Mutating a minibinder against a bacterial endonuclease

The target is a bacterial endonuclease, or possibly one domain of it: MAPNAEVASAAWSVYIVLCQDGSLYTGISTDVARRFDEHRSGRGAKFFRSRIPLAVAYRETGHDRASASRREAAIKKLSKRRKLALIEAAGGRETL

The starting binder has 63 residues: PEEDSAEYLAALSAIARRTPPEEVVRTFGKYLSDRLLKRVFVESGVLTEEEAERLIAAYRRSQ

Folding the sequences together gives this model.
Amino acid sequence: MAPNAEVASAAWSVYIVLCQDGSLYTGISTDVARRFDEHRSGRGAKFFRSRIPLAVAYRETGHDRASASRREAAIKKLSKRRKLALIEAAGGRETL
Amino acid sequence: PEEDSAEYLAALSAIARRTPPEEVVRTFGKYLSDRLLKRVFVESGVLTEEEAERLIAAYRRSQ
């Protein structure tokens, strides 16, 4: 599916991927599931050339591209401990 | 390793609480030991130890 500029204003998500070695990758996408599949298949970010993405551990929807990009940068500056705190909080709100 | 610390277990447990157990095993089973998988299920509260052992064993038989 081609990007849809007319709906892009709130179509962006910020997400975190948990890898097999415990590494955390932060990214943005309009379709996190598709992007995750790209990462797993080797068609994604360079980060995954040496790391296996296990799951999308965190997702923040409702961003436009600019706000997603700012949030992505802010999350990347957090310690691993603080990123895990985000994941734990989201798990409680998004669980079964 | 240190990456299998309480922090890593917490992240795995958070995922397990929102993911069907069969999917957790299918997603993580190729990469995580039976011991760590069992810990994830038990500490997350999703399965009892016996339930986790049965599920993991069934997965390993299918590999």

The target's site includes a largely hydrophobic strand surface formed by L18, L54, A55, V56 and A57, along with G22 and R59. Its helices contribute R40, L84, I87, E88, A90 and G91, and its loops add Q20 and I52. All structures and outcomes here are a model's predictions, plausible but untested by experiment.

Every mutation is in the binder, and each variant is compared with the incumbent, the best design so far. At first that is the starting binder, which the model cannot place reliably on the target.

What happens with Y8->T and A10->H, at first-helix positions whose contacts are unknown? Predicted binding is weaker, and both are dropped. The variant also lacks a reliable placement, so contacts offer no explanation.

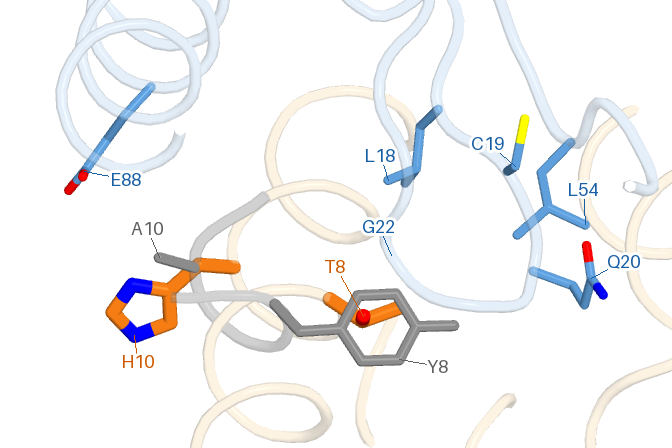
Y8->T and A10->H near target L18, Q20, L54 and E88, with old side chains gray, new ones orange and target residues blue. In every panel, a dashed line is a polar contact in that particular model; the text goes by what most predictions agree on, which may be fewer bonds.

How does A11->G fare, in the same helix and again without known contacts? It is predicted to be deleterious. The binding position stays uncertain, though glycine's flexibility may destabilize the helix.

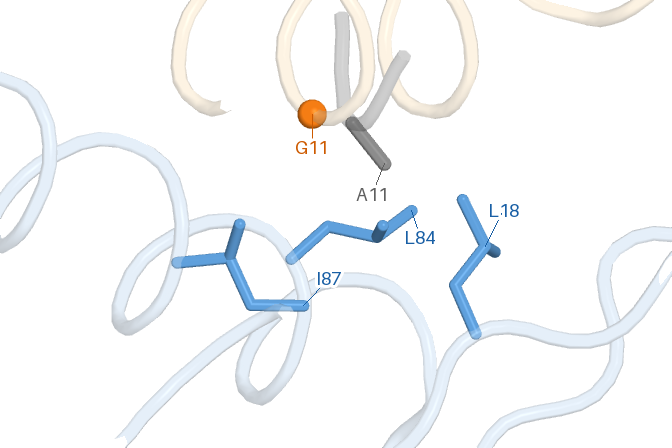
A11->G with target L18, L84 and I87.

What comes of pairing R18->Q in the first helix with Y31->L in a loop, neither having an established partner? The variant is less likely to bind, by the model. With no dependable structure of the complex, neither mutation can be singled out.

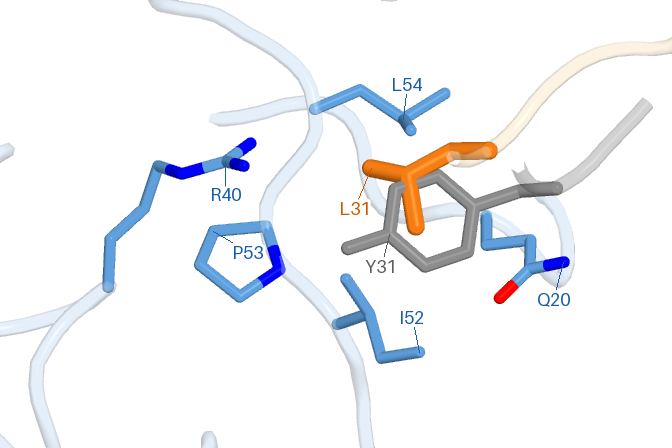
Y31->L with target Q20, R40, I52 and L54.

What does T19->D do, at a loop position with no known contacts? It brings a predicted gain and gives a new incumbent. D19 makes no consistent contact with the target, so the benefit may be indirect, perhaps through the loop's shape or charge.

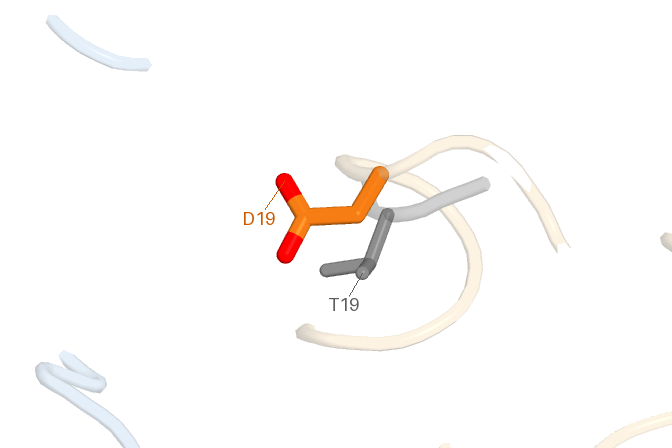
T19->D, with no target residue near enough to draw.

Binder R18 now hydrogen-bonds to the backbone of target V56. What follows from R18->M? The predicted loss is large, and R18 stays. The model can no longer place the binder with confidence, possibly because methionine's side chain cannot donate a hydrogen bond to the target's strand.

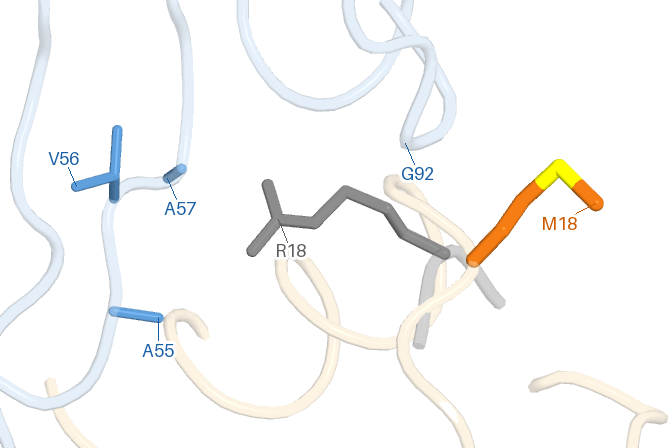
R18->M laid onto the earlier design's pose, with target A55, V56, A57 and G92.

Binder A10 grazes target E88, and T27, in the binder's second helix, grazes target L54. How do A10->R and T27->N fare? Predicted binding is stronger, and both are carried forward. R10 lies against target E88 and forms a salt bridge with it, while N27 hydrogen-bonds to target R40. Either polar contact could account for the gain.

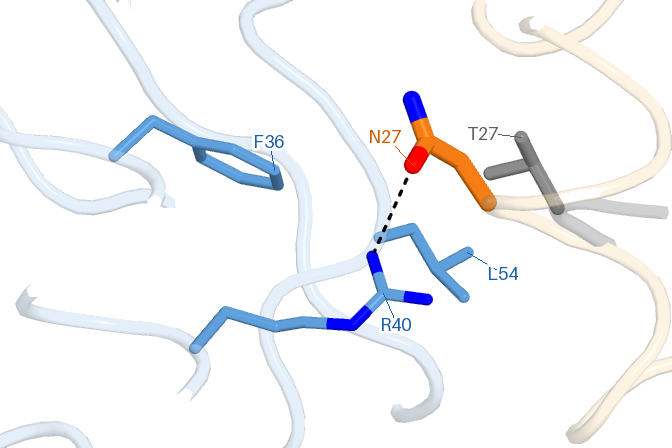
T27->N with target F36, R40 and L54.

Binder Y8 rests against target L18, Q20, G22 and L54 and hydrogen-bonds to the Q20 backbone. What is the effect of Y8->L? The variant is far less likely to bind, by the model. Leucine still meets target L18 and G22 but loses Q20 and L54, suggesting that it cannot span the patch as a flat aromatic ring does.

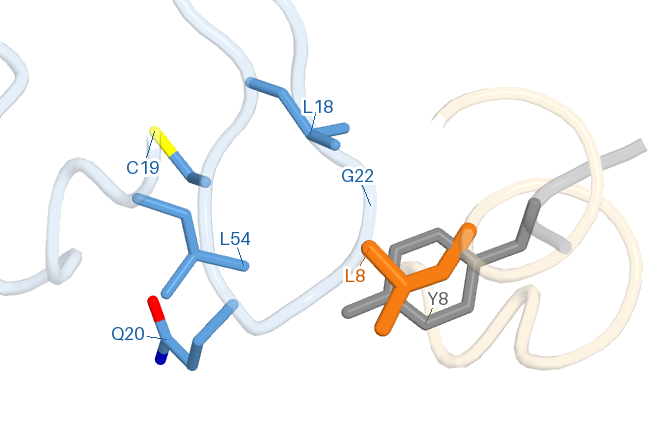
Y8->L with target L18, Q20, G22 and L54.

With binder Y8 on that patch and R10 paired with target E88, what do Y8->W and R10->Y do? They are predicted to be strongly deleterious. No reliable binding position remains. Tryptophan may be too bulky, and tyrosine cannot form the salt bridge, but the two effects are not separated.

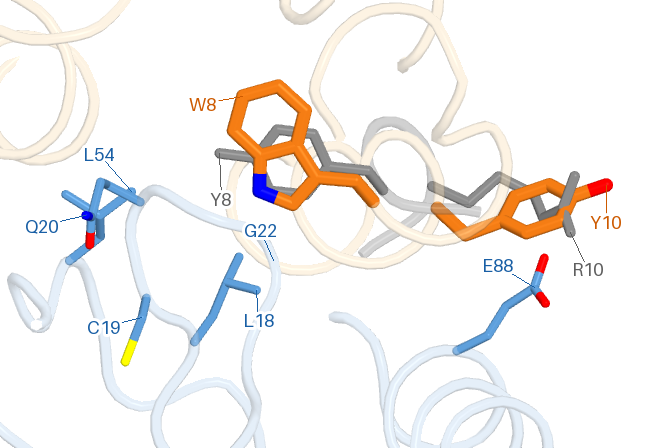
Y8->W and R10->Y with target L18, Q20, L54 and E88.

Binder R18 now touches target A57 and hydrogen-bonds to the backbone of both V56 and A57. How does R18->Q fare alone? It produces a large predicted loss and is set aside. Q18 only brushes target V56, A57 and G91, so in this design the shorter side chain seems poorly positioned to bond with the strand.

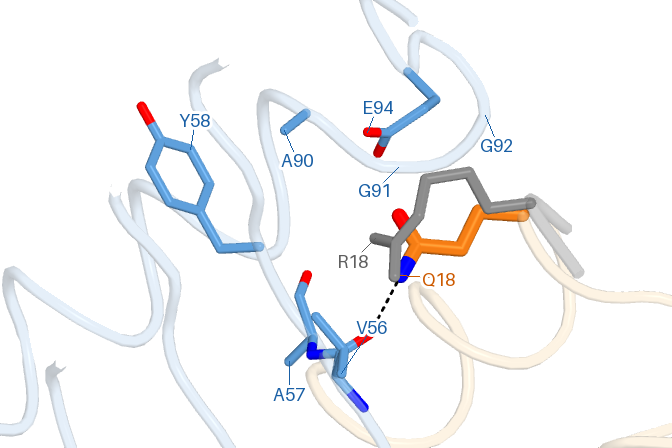
R18->Q with target V56, A57, A90 and G91.

In the binder, second-helix F28 lies against target L54, while loop residue K30 has no regular partner. What results from F28->I and K30->P? The pair is predicted to be beneficial and joins the incumbent. I28 keeps the contact with target L54, P30 skims target R40, and binder Y31 newly settles against R40. A stiffer loop or a smaller residue at 28 may help seat the binder.

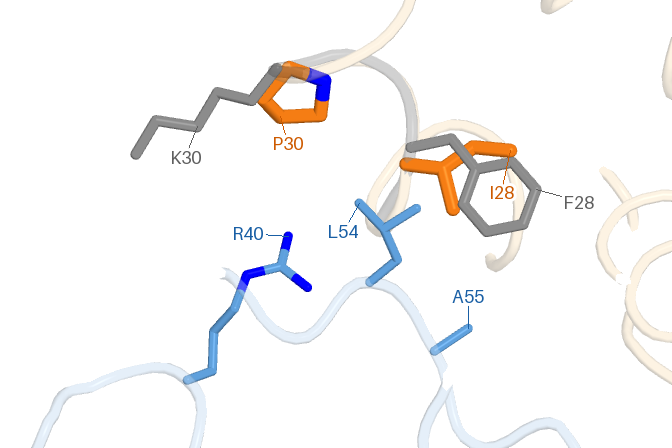
F28->I and K30->P with target R40, L54 and A55.

What about Y8->Q with D19->Y, where Y8 covers the patch around target L18 and D19 lightly touches target V56? Predicted binding is much weaker, and the placement becomes uncertain. Losing the ring at position 8 is a plausible cause, given the leucine result, though Y19 may contribute.

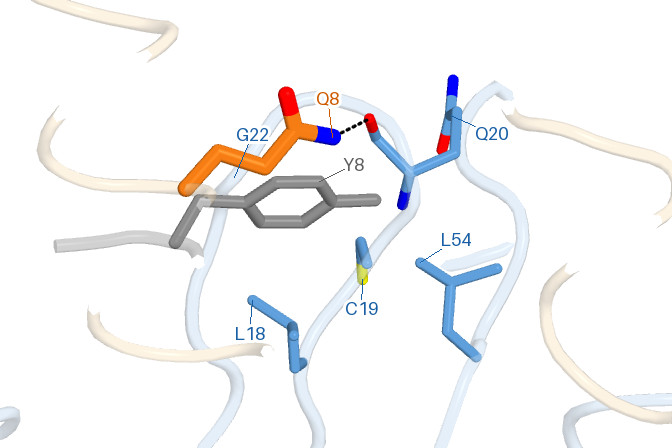
Y8->Q with target L18, Q20, G22 and L54.

Binder E7, in the first helix, leans on target L84. How does E7->W turn out? The model makes this variant far less likely to bind and finds no convincing position for it. The large, rigid ring may not fit where flexible glutamate does.

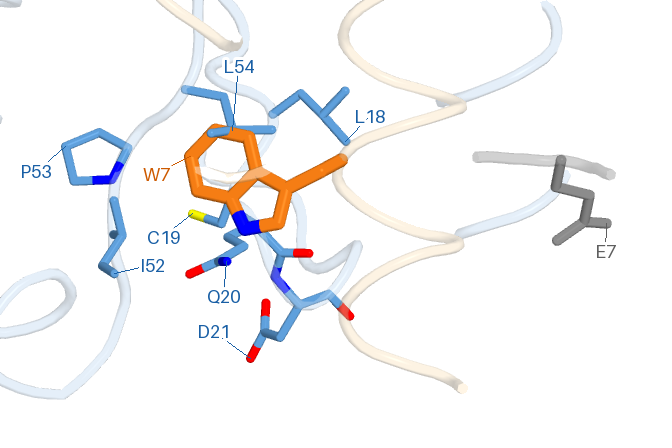
E7->W laid onto the earlier design's pose, with target L18, Q20, I52 and L54.

Further along that helix, A14 sits against target I87. What does A14->Q do? A large predicted loss follows. Q14 contacts target E88 instead of I87, which suggests that a small side chain is needed for the two helices to fit closely.

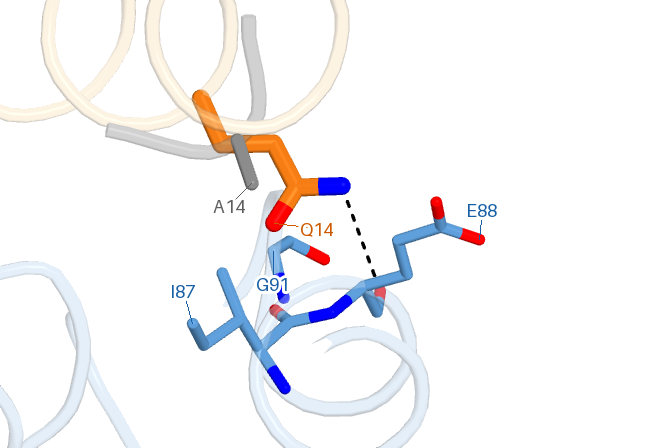
A14->Q with target I87, E88 and G91.

Binder R17 hydrogen-bonds to the backbone of target G91. What happens with R17->V? Predicted binding is weaker. Valine makes only glancing contact with target G91 and G92, and its short, nonpolar side chain cannot supply the hydrogen bond, which probably explains the loss.

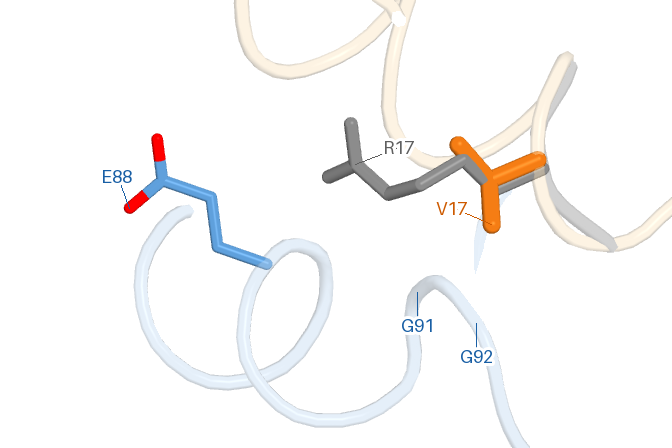
R17->V with target E88, G91 and G92.

In the binder's first helix, L12 and I15 both touch target L18, and I15 also meets target A55 and A57. How do L12->K and I15->M fare? Together they are predicted to be highly deleterious, leaving no dependable placement. A charge on this hydrophobic surface is probably costly, although methionine's different shape could also matter.

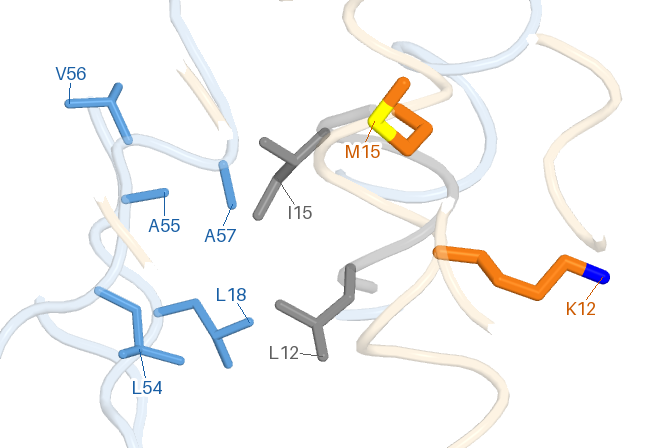
L12->K and I15->M laid onto the earlier design's pose, with target L18, L54, A55 and A57.

Binder E7 contacts target L84, and binder I28 contacts target L54. What comes of E7->D with I28->R? The predicted loss is large. D7 still reaches L84, but R28 only grazes target L54 and A55. Binder A14, I15 and Y31 also lose their packing against target I87, A55 and R40, respectively. Arginine on a hydrophobic patch may shift the whole binder, but a role for D7 cannot be excluded.

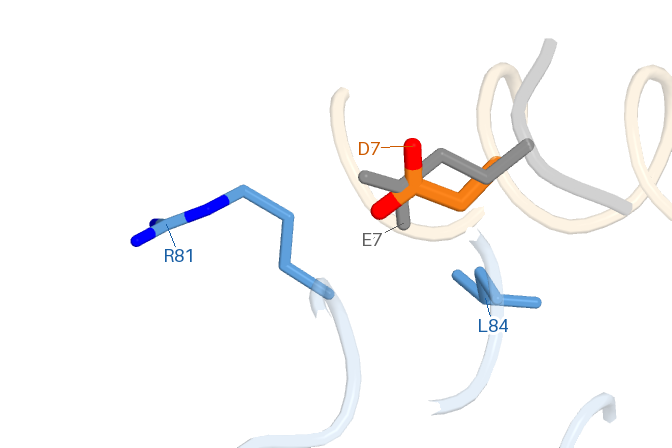
E7->D with target R81 and L84.

In the incumbent, R18 hydrogen-bonds to the backbone of target A57. What does R18->Q do here? Predicted binding is much stronger, and the variant becomes the incumbent. Q18 keeps that hydrogen bond and nestles against target A90 and G91, while binder D19 gains a salt bridge with target R59. The same mutation gives a large predicted loss before I28 and P30 are present, so those changes may reposition the binder enough for the shorter side chain to fit.

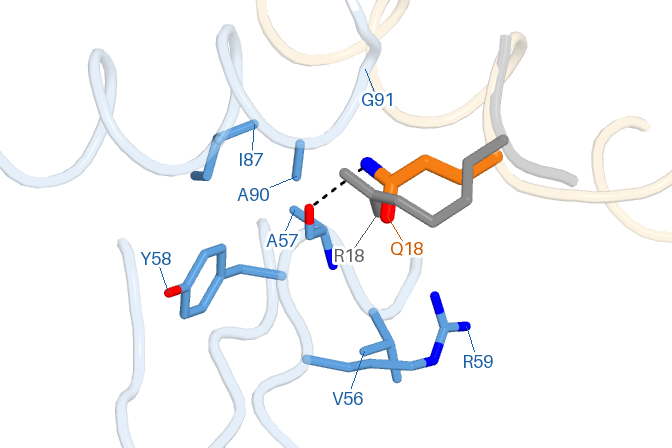
R18->Q with target A57, R59, A90 and G91.

Binder A6 has no lasting target contact, while Y8 covers its patch and hydrogen-bonds to the backbone of target Q20. What is the effect of A6->P with Y8->F? It is predicted to be neutral, and the incumbent stays. P6 remains without a partner. F8 loses the hydrogen bond but still touches target L18, Q20, G22 and L54, and binder A11 gains contact with L18. The ring therefore seems to matter more than the hydroxyl.

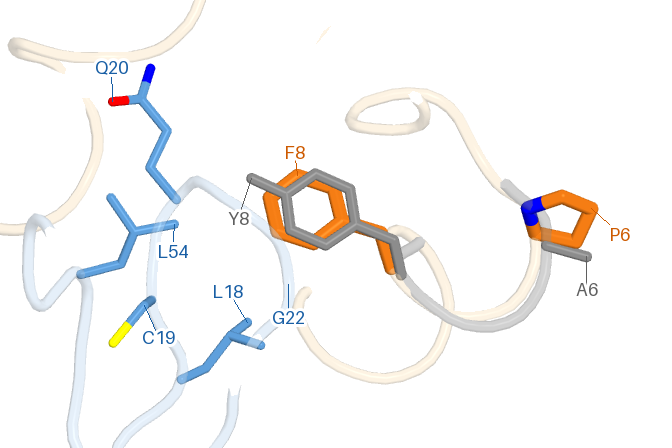
A6->P and Y8->F with target L18, Q20, G22 and L54.

The best design carries A10->R, R18->Q, T19->D, T27->N, F28->I and K30->P. By the model, it is far more likely to bind than the start, and its interface is confidently predicted. Its sequence is: PEEDSAEYLRALSAIARQDPPEEVVRNIGPYLSDRLLKRVFVESGVLTEEEAERLIAAYRRSQ

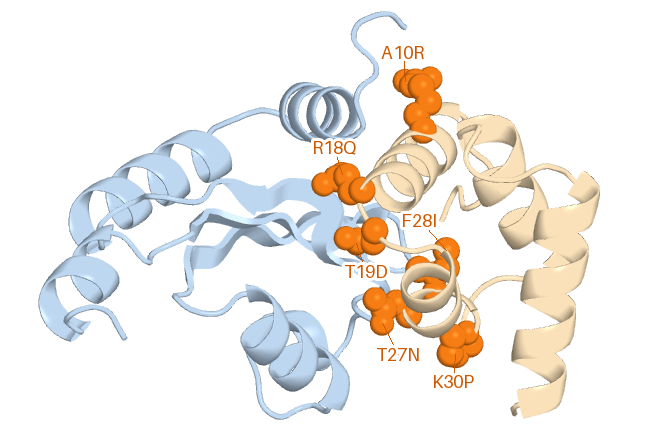
The final complex, with the target pale blue, the binder pale orange and side chains that differ from the start as orange spheres.

Against this target, the predictions favor a binder that covers the strand surface with hydrophobic side chains. That means tyrosine or phenylalanine at binder position 8, L12 and I15 over target L18, and I28, Y31 and L32 over target L54. Facing the target's helix, binder E7 meets L84 and a small residue at 14 fits against I87.

Polar contacts complete the modelled interface. Binder R10 and D19 pair with the opposite charges of target E88 and R59, and the backbone of binder N27 bonds to target R40. Hydrogen-bond donors at binder positions 17 and 18 reach the target's backbone at G91 and A57, with glutamine favored at 18 only once I28 and P30 are present.

The predictions disfavor a nonaromatic residue at binder position 8, added bulk at 7 or 14, glycine at 11, and nonpolar replacements at 17 or 18. Positive charges at 12 and 28 also look worth avoiding, though that evidence comes only from paired mutations.